The target was a bacterial plasmid stabilization system protein.

Target sequence: MKVRFLTLAQQELDDAVAWYNEQTTGLGQEFLDELDRVVRRAVTFPMSCPEIEPGVHRCLLARFPYGLIYGVDRETIVVVAVAHLHREPRYWVGRI

Starting antibody Fv, numbered sequentially along each chain: VH: EVTLKESGPALVKPTQTLTLTCTFSGFLFKSPGLSLGWIRQPPGKALEWLANIRPDDEKFYNPSLKNRLTISKDTSKNQVVLTMTNMDPVDTATYYCARLYWNVLYVWGQGTMVTVSS VL: DIQMTQSPSSLSASVGDRVTITCLASEDIELVFAWYQQKPGKAPKLLIHAASFLHSGVPSRFSGSGSGTDYTLTISSLQPEDFATYYCQQSYSYPFTFGGGTKVEIK

Predicted structure:
Amino acid sequence: MKVRFLTLAQQELDDAVAWYNEQTTGLGQEFLDELDRVVRRAVTFPMSCPEIEPGVHRCLLARFPYGLIYGVDRETIVVVAVAHLHREPRYWVGRI
Amino acid sequence: EVTLKESGPALVKPTQTLTLTCTFSGFLFKSPGLSLGWIRQPPGKALEWLANIRPDDEKFYNPSLKNRLTISKDTSKNQVVLTMTNMDPVDTATYYCARLYWNVLYVWGQGTMVTVSS
Amino acid sequence: DIQMTQSPSSLSASVGDRVTITCLASEDIELVFAWYQQKPGKAPKLLIHAASFLHSGVPSRFSGSGSGTDYTLTISSLQPEDFATYYCQQSYSYPFTFGGGTKVEIK
């Protein structure tokens, strides 16, 4: 399975890493490491994370209030959002 | 290190306009999800949210006070300013500046006590 | 406006006690919810955000739970430094609103 981040999802990832690095040195790397592990889980077991809408799944991070929002397009995991849980629900719907 | 420091008068007379300045340091006010805001707490009472401002200058006000509040920023001075018109003794409170990330109040200033009295 | 009803308004407890504080929202706030701790003469500090996520540096004896309208803060074994006032807050919709506070006092 290939992985592709939508441009807005990549921006959300980069912004979160920057935010956590500002809070504590190295915390942004810890966020990225956990996100990476969640992405690998989605690649290995695409249906293991709850389906929140038809064809759209959300994996929660354990230590950070974020969810990885993704869909499957043929053999590609398409990351739609790296979503902070305090954001308005379904704010990413316009991206699909 | 992120710091927020409130400044303004400790005493204001009824009907006067209060101007509070929050001077911040240790970050650029640019990131998505950031806002700066004001919360007040009357002595011995609960917290009340007043206003937020985002880096793109989008502003949000408590509707019970909307006609009295103005929030603005001067990024060249690292400042956010709250103006509150027609002050009344019931507005006596500690006023806090805060830094928000996705509407969570992560960092609070020490607060400044404002007394409204003749 | 979404009203936050926090209970109890005060409680007395001993070091080592399990303490539970509840907050009821007047409508579903979909986990867009935080807990703050405030000591006398000090600014509040963030404890928990997104209902159950501990802020960095907060001791693991603090936990948050709930969904919909009902939210709970639990301190599993109260410590001397935990005697403070606790506030809940929703940020689901403007205006952001706080609970009335819960003062936790030493017995």
């Amino acid at each position: 399975m290939k992985v592709r981040f939508l441009t807005l999802a990549q921006q959300e990832l980069d912004d979160a890493v920057a935010w956590y690095n500002e809070q504590t040195t190295g915390l942004g790397q810890e966020f990225l490491d956990e996100l990476d592990r969640v992405v690998r889980r989605a690649v290995t077991f695409p249906m293991s994370c709850p389906e929140i809408e038809p064809g759209v799944h959300r994996c929660l991070l354990a230590r950070f209030p974020y969810g990885l929002i993704y869909g499957v397009d043929r053999e590609t995991i398409v990351v739609v959002a790296v979503a902070h849980l305090h954001r308005e629900p379904r704010y990413w719907v316009g991206r699909i | 290190e992120v710091t927020l420091k409130e400044s303004g008068p400790a005493l204001v007379k009824p009907t006067q306009t209060l101007t509070l300045t929050c001077t911040f340091s240790g970050f650029l006010f640019k990131s998505p999800g950031l806002s700066l805001g004001w919360i007040r707490q009357p002595p011995g009472k609960a917290l009340e949210w007043l206003a937020n401002i985002r880096p793109d200058d989008e502003k949000f006000y408590n509707p019970s006070l909307k006609n009295r509040l103005t929030i603005s920023k001067d990024t060249s001075k690292n400042q956010v300013v709250l103006t509150m018109t027609n002050m009344d003794p019931v507005d006596t409170a500690t006023y806090y500046c805060a830094r928000l990330y996705w509407n969570v109040l992560y960092v609070w200033g020490q607060g400044t006590m404002v007394t409204v009295s003749s | 406006d979404i009203q936050m009803t926090q209970s109890p308004s005060s409680l007395s407890a001993s070091v080592g006690d399990r303490v539970t504080i509840t907050c009821l929202a007047s409508e579903d706030i979909e986990l867009v919810f935080a807990w703050y701790q405030q000591k006398p003469g000090k600014a509040p500090k963030l404890l928990i955000h997104a209902a159950s996520f501990l802020h960095s540096g907060v001791p693991s004896r603090f936990s948050g739970s709930g969904s919909g309208t009902d939210y709970t803060l639990t301190i599993s074994s109260l410590q001397p430094e935990d005697f403070a006032t606790y506030y809940c807050q929703q940020s689901y919709s403007y205006p952001f609103t706080f609970g009335g506070g819960t003062k936790v006092e030493i017995k």

Every structure and outcome here reflects a computed view of the interface, and none was measured in a lab.

## Variant 1: light-chain E30D/V32A

Light-chain Glu30 only grazed target Pro89, while Val32 rested against target His86. The predicted affinity class for E30D/V32A was greatly improved, and this variant became the template, the design on which further mutations were made. Asp30 formed a salt bridge with target Arg58, Ala32 eased away from His86, and heavy-chain Asn103 gained a hydrogen bond to the His86 backbone. Both the charge pair and the extra room may have helped.

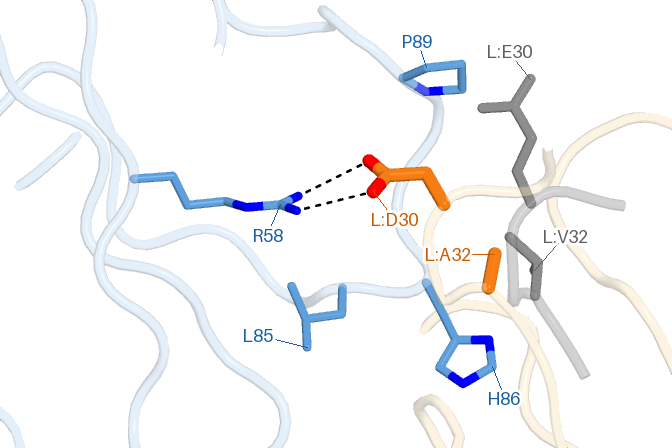
Light-chain E30D/V32A near target Arg58, Leu85, His86 and Pro89, with old side chains gray, new ones orange and target residues blue. Each close-up shows one of several predicted models, with close polar atoms joined by dashes; the text follows the consensus of the predictions, so the two can differ.

## Variant 2: heavy-chain R99K/Y101S

Heavy-chain Arg99 brushed target Trp19 and Gln23, and Tyr101 lay against Trp19 while hydrogen-bonding to target Tyr66. In this binder, R99K/Y101S was predicted to reduce binding sharply. The complex could not be modelled reliably, so its contacts were unknown. Losing the aromatic ring beside Trp19 was a plausible cause, though the lysine may have contributed.

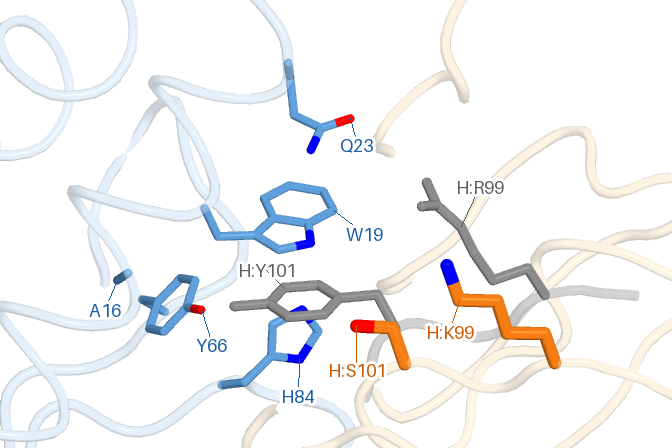
Heavy-chain R99K/Y101S with target Trp19, Gln23, Tyr66 and His84.

## Variant 3: heavy-chain V104S

Heavy-chain Val104 sat against target His86. The prediction for V104S on the target was a probable impairment. Serine kept the contact and added a hydrogen bond to His86, which apparently did not repay the loss of valine's nonpolar surface.

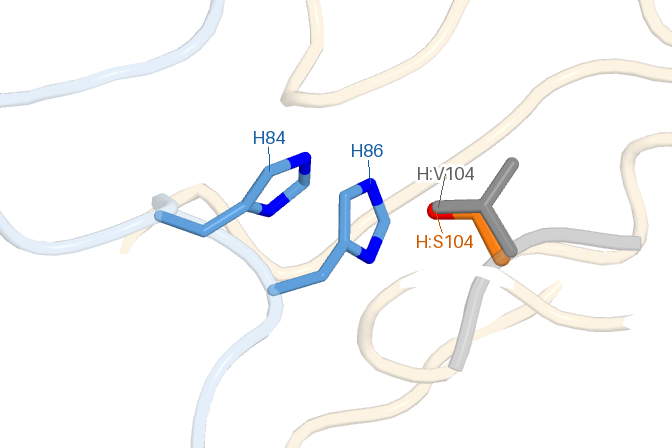
Heavy-chain V104S beside target His84 and His86.

## Variant 4: heavy-chain W102H, light-chain F53Y

Heavy-chain Trp102 contacted target His84 and Arg87, and light-chain Phe53 covered the target loop from Ala62 to Pro65. With W102H/F53Y, the binder was computed to bind more weakly than the template. Both residues kept their partners, and new hydrogen bonds appeared, including one from Tyr53 to the backbone of target Leu61. However, heavy-chain Arg54 came close to the like-charged Arg87. That repulsion or the smaller ring at 102 may have outweighed the gains.

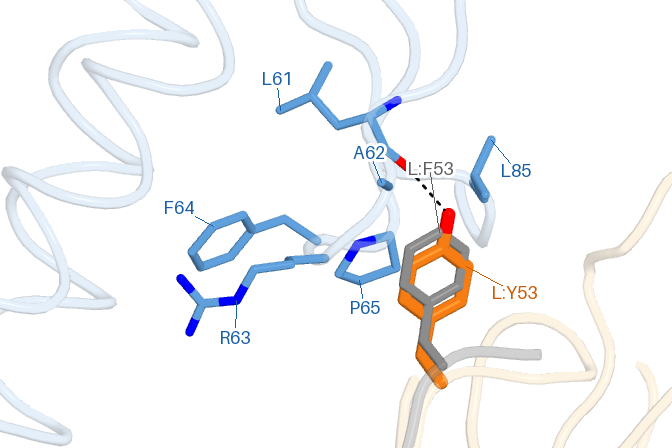
Light-chain F53Y with target Leu61 to Pro65 and Leu85.

## Variant 5: light-chain Y94R

Light-chain Tyr94 had no consistent partner on the target. The sequence containing Y94R was predicted to bind more tightly and became the template. Arg94 formed a salt bridge with target Glu88, so the long, positive side chain probably added an attraction without sacrificing an existing contact.

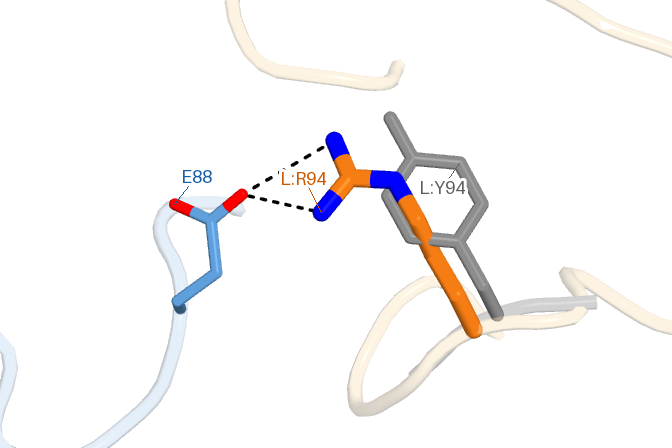
Light-chain Y94R beside target Glu88.

## Variant 6: heavy-chain Y101F/Y106N

Heavy-chain Tyr101 contacted target Trp19 and His84 and hydrogen-bonded to target Tyr66, while Tyr106 skimmed His84. Y101F/Y106N was expected to strengthen the complex, and both mutations entered the template. Phe101 kept the ring contacts without the hydrogen bond, and Asn106 lightly touched Trp19. Heavy-chain Ser31 now met Trp19, Trp102 reached target His86, and Asn103 hydrogen-bonded to target Glu88. The smaller side chains may have let the heavy-chain loops settle closer.

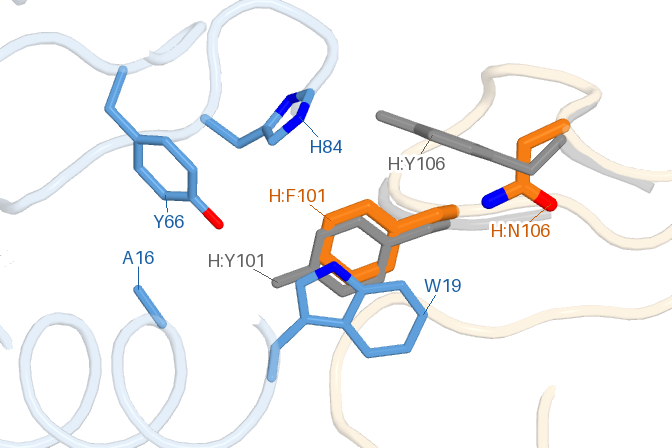
Heavy-chain Y101F/Y106N with target Ala16, Trp19, Tyr66 and His84.

## Variant 7: heavy-chain F101Y

Heavy-chain Phe101 lay against target Trp19 and His84. The predicted affinity class for F101Y was essentially unaltered, and the template kept phenylalanine. The hydrogen bond to target Tyr66 returned, but heavy-chain Ser31 lost Trp19 and heavy-chain Trp102 lost target His86, perhaps an even trade. This reversal pointed to Y106N as the main source of the gain in variant 6.

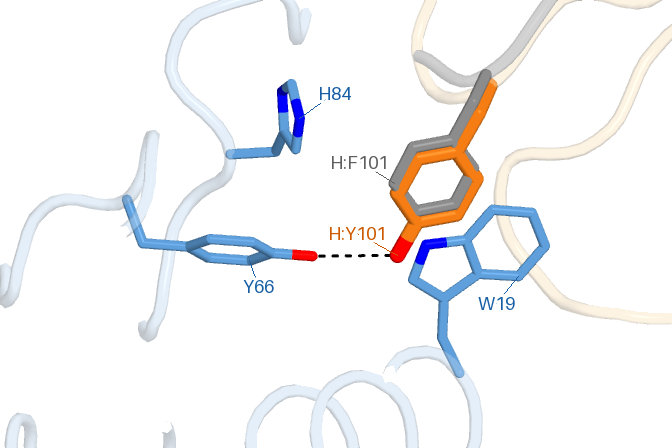
Heavy-chain F101Y among target Trp19, Tyr66 and His84.

## Variant 8: heavy-chain P32Y, light-chain H49N

Heavy-chain Pro32 touched target Asp15, and light-chain His49, a framework residue, touched target Pro65. In this binder, P32Y/H49N reduced modelled binding. Both contacts survived, and Tyr32 also reached and hydrogen-bonded to target Arg87. The contacts did not explain the decline.

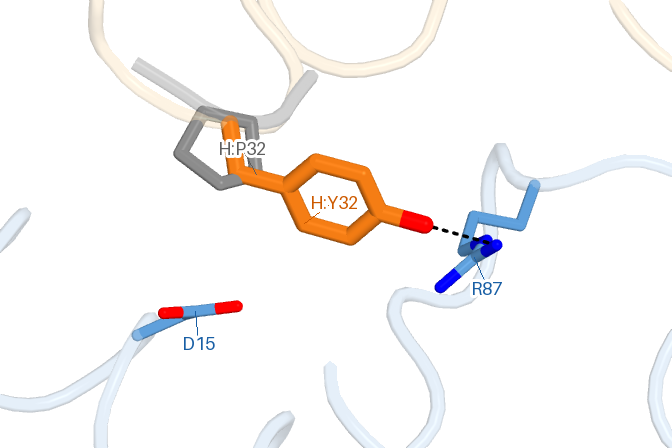
Heavy-chain P32Y with target Asp15 and Arg87.

## Variant 9: heavy-chain W102Y, light-chain A32K

Heavy-chain Trp102 spanned target His84, His86 and Arg87, while light-chain Ala32 grazed target Leu85 and His86. The computed effect of W102Y/A32K on the target was a probable large impairment. Tyr102 kept the same partners. Lys32 hydrogen-bonded to the Leu85 backbone and reached target Pro89, but lay near target Arg58, and light-chain Ala50 lost target Pro65. Charge repulsion was a likely cost, though it could not be separated from the loss of tryptophan.

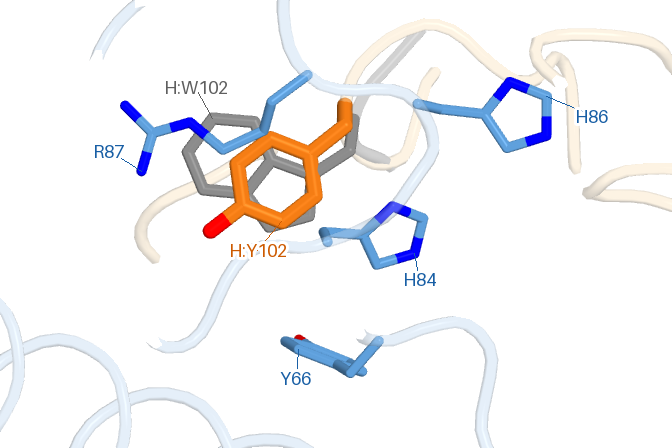
Heavy-chain W102Y with target Tyr66, His84, His86 and Arg87.

## Variant 10: light-chain S91G

Light-chain Ser91 hydrogen-bonded to target His86. With S91G, the binder was predicted to bind far more weakly than the template. Glycine made only faint contact with His86, light-chain Ala32 closed in on that histidine, and heavy-chain Asn103 lost its bond to target Glu88. The serine hydroxyl probably helped position this target loop, and glycine may also have loosened the binder's own loop.

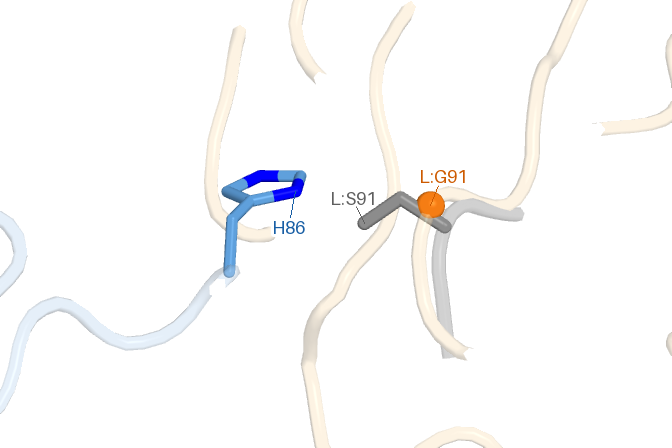
Light-chain S91G beside target His86.

## Variant 11: heavy-chain F101V

The ring of heavy-chain Phe101 bridged target Trp19 and His84. The sequence containing F101V was expected to bind more loosely. Valine retained Trp19 but lost His84, suggesting that a nonpolar side chain here also needed enough reach to span the target's helix and strand.

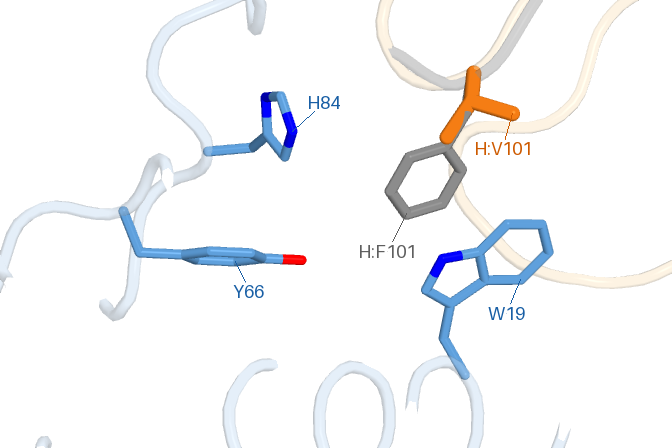
Heavy-chain F101V among target Trp19, Tyr66 and His84.

## Variant 12: heavy-chain W102H, light-chain A32V

Heavy-chain Trp102 lay along target His84, His86 and Arg87, and light-chain Ala32 skimmed target Leu85 and His86. W102H/A32V was expected to weaken the complex greatly. His102 kept its partners, Val32 pressed against His86, and heavy-chain Asn103 lost its bond to target Glu88. A smaller ring and renewed crowding at His86 may both have counted.

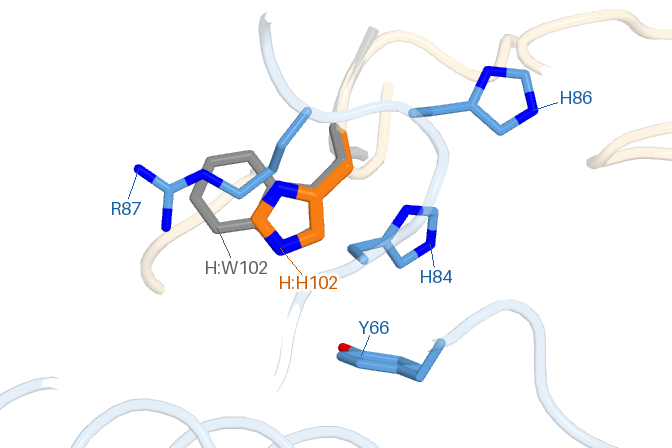
Heavy-chain W102H near target Tyr66, His84, His86 and Arg87.

## Variant 13: heavy-chain F101W/V104T

Heavy-chain Phe101 contacted target Trp19 and His84, and Val104 contacted target His86. The predicted affinity class for F101W/V104T was compromised. Trp101 held only Trp19, and Thr104 stayed on His86. Heavy-chain Ser31 and Trp102 lost Trp19 and His86, respectively. The larger ring may have fitted poorly, or a hydroxyl at 104 may have been unfavorable, as it seemed with serine.

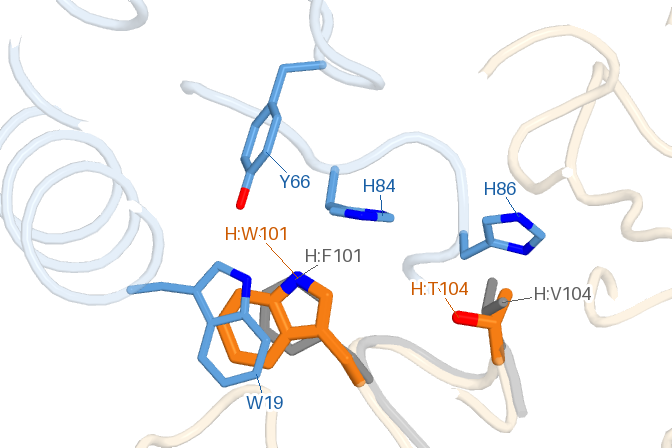
Heavy-chain F101W/V104T with target Trp19, Tyr66, His84 and His86.

## Variant 14: heavy-chain W102E, light-chain Y92V

Heavy-chain Trp102 covered target His84, His86 and Arg87, and light-chain Tyr92 rested on target Pro89. The prediction for W102E/Y92V on the target was a probable severe impairment. Glu102 lost His86, Val92 stayed on Pro89, and heavy-chain Asn103 lost its bond to target Glu88. Removing both aromatic side chains probably left less surface buried, with each mutation's share unknown.

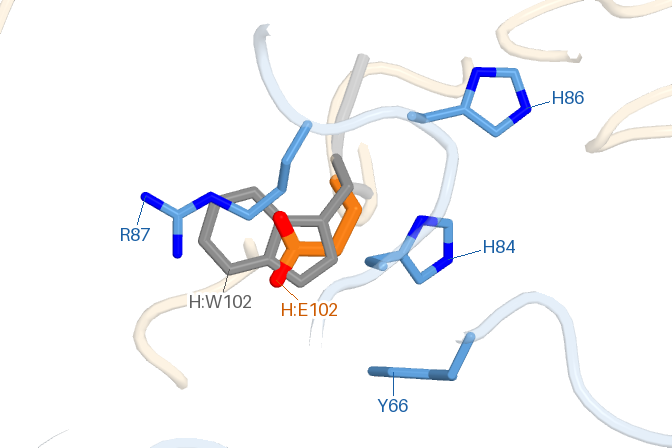
Heavy-chain W102E beside target Tyr66, His84, His86 and Arg87.

## Variant 15: heavy-chain N103Y

Heavy-chain Asn103 hydrogen-bonded to target Glu88 and the backbone of target His86. With N103Y, the binder was computed to bind more weakly than the template. Tyrosine lay against Glu88 and still bonded to it, but the backbone bond was gone. The compact amide seemed better shaped to engage both partners.

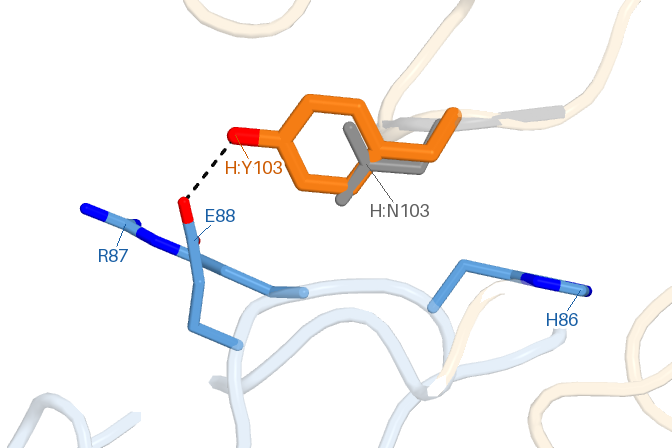
Heavy-chain N103Y with target His86, Arg87 and Glu88.

## Variant 16: heavy-chain W102S, light-chain D30Q

Heavy-chain Trp102 contacted target His84, His86 and Arg87, and light-chain Asp30 paired with target Arg58. The sequence containing W102S/D30Q was predicted to bind much more loosely. No dependable arrangement of the complex emerged. Removing a large ring and a charge together probably cost each chain a foothold.

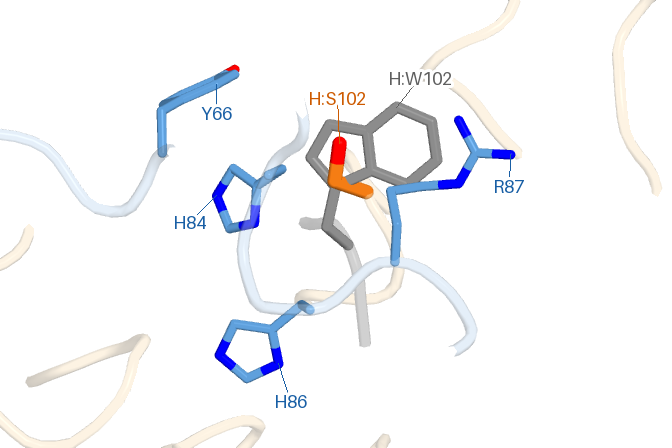
Heavy-chain W102S near target Tyr66, His84, His86 and Arg87.

## Variant 17: heavy-chain F101Y/W102N

Heavy-chain Phe101 touched target Trp19 and His84, and its neighbor Trp102 touched target His84, His86 and Arg87. F101Y/W102N was expected to weaken the complex severely. Tyr101 hydrogen-bonded to target Asp15 and Tyr66 but left His84, and Asn102 lost His86. Among other shifts, heavy-chain Arg54 approached the like-charged Arg87. Since F101Y alone was about neutral, the loss of tryptophan's broad surface was the likelier cause.

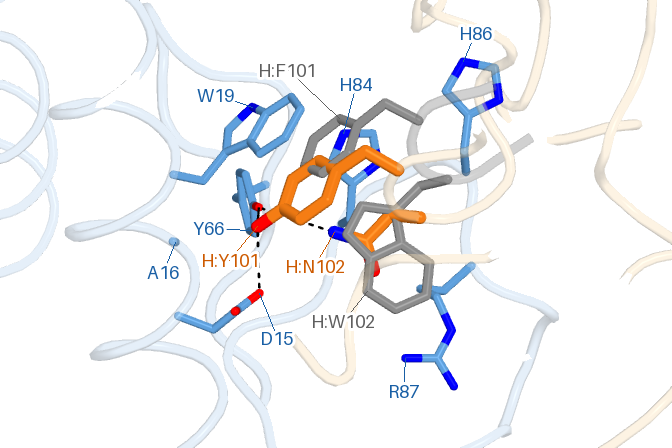
Heavy-chain F101Y/W102N with target Asp15, Trp19, Tyr66, His84, His86 and Arg87.

## Variant 18: heavy-chain F101Y/W102H

Together, heavy-chain Phe101 and Trp102 covered target Trp19, His84, His86 and Arg87. In this binder, F101Y/W102H reduced predicted binding. Tyr101 bonded to target Tyr66 and His102 missed His86, while heavy-chain Ser31 lost Trp19 and Asn103 lost its bond to target Glu88. Comparison with variant 7 implicated W102H. The decline was milder than with asparagine, perhaps because histidine retained a flat ring.

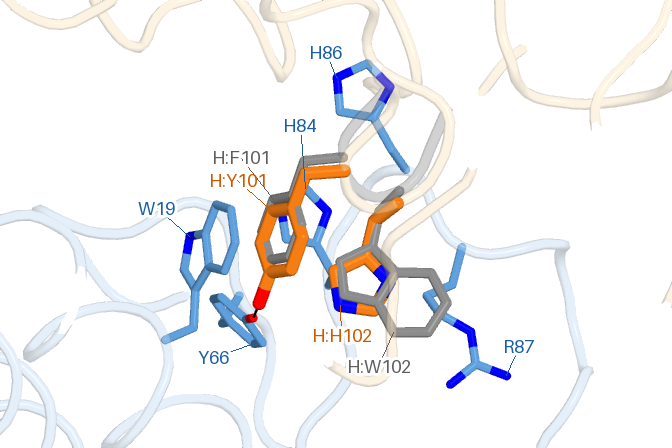
Heavy-chain F101Y/W102H with target Trp19, Tyr66, His84, His86 and Arg87.

## Final design

The best design was variant 6, which carried light-chain E30D/V32A/Y94R and heavy-chain Y101F/Y106N. It was predicted to bind far better than the starting Fv, and its interface was modelled with confidence.

Final sequence: VH: EVTLKESGPALVKPTQTLTLTCTFSGFLFKSPGLSLGWIRQPPGKALEWLANIRPDDEKFYNPSLKNRLTISKDTSKNQVVLTMTNMDPVDTATYYCARLFWNVLNVWGQGTMVTVSS VL: DIQMTQSPSSLSASVGDRVTITCLASEDIDLAFAWYQQKPGKAPKLLIHAASFLHSGVPSRFSGSGSGTDYTLTISSLQPEDFATYYCQQSYSRPFTFGGGTKVEIK

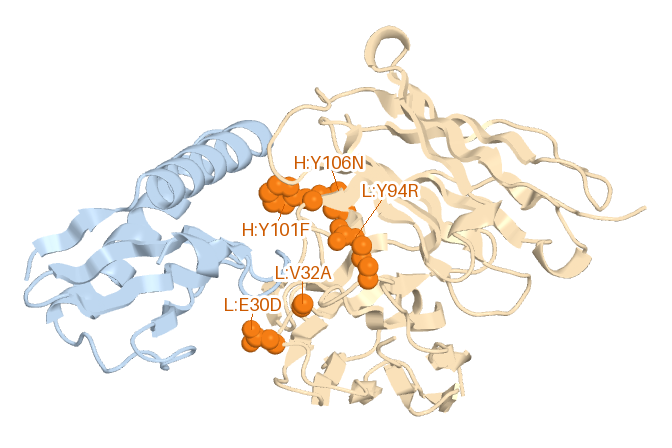
The whole final complex, with the target pale blue, the binder pale orange and the side chains that differ from the start as orange spheres.

## What the predictions favored

The predictions favored a binder that held the target's His84 to Pro89 stretch with both chains. On the heavy chain, that meant phenylalanine or tyrosine at 101 to span target Trp19 and His84, tryptophan at 102, a compact hydrogen-bonding asparagine at 103, and nonpolar valine at 104. Asparagine appeared preferable to tyrosine at 106, despite little direct contact.

On the light chain, they favored the Ser91 hydroxyl at target His86 and complementary charges: Arg94 for target Glu88, and Asp30 for target Arg58, the latter introduced together with a small Ala32. Light-chain His49, Ala50 and Phe53 covered the target loop around Pro65, though none was tested alone.

The predictions argued against replacing heavy-chain Trp102, since every variant that did so fared worse, although each carried a second mutation. They also disfavored glycine at light-chain 91, a short side chain at heavy-chain 101, polarity at heavy-chain 104 and, less certainly, bulk or positive charge at light-chain 32. An added hydrogen bond was not enough to offset the loss of close nonpolar contact.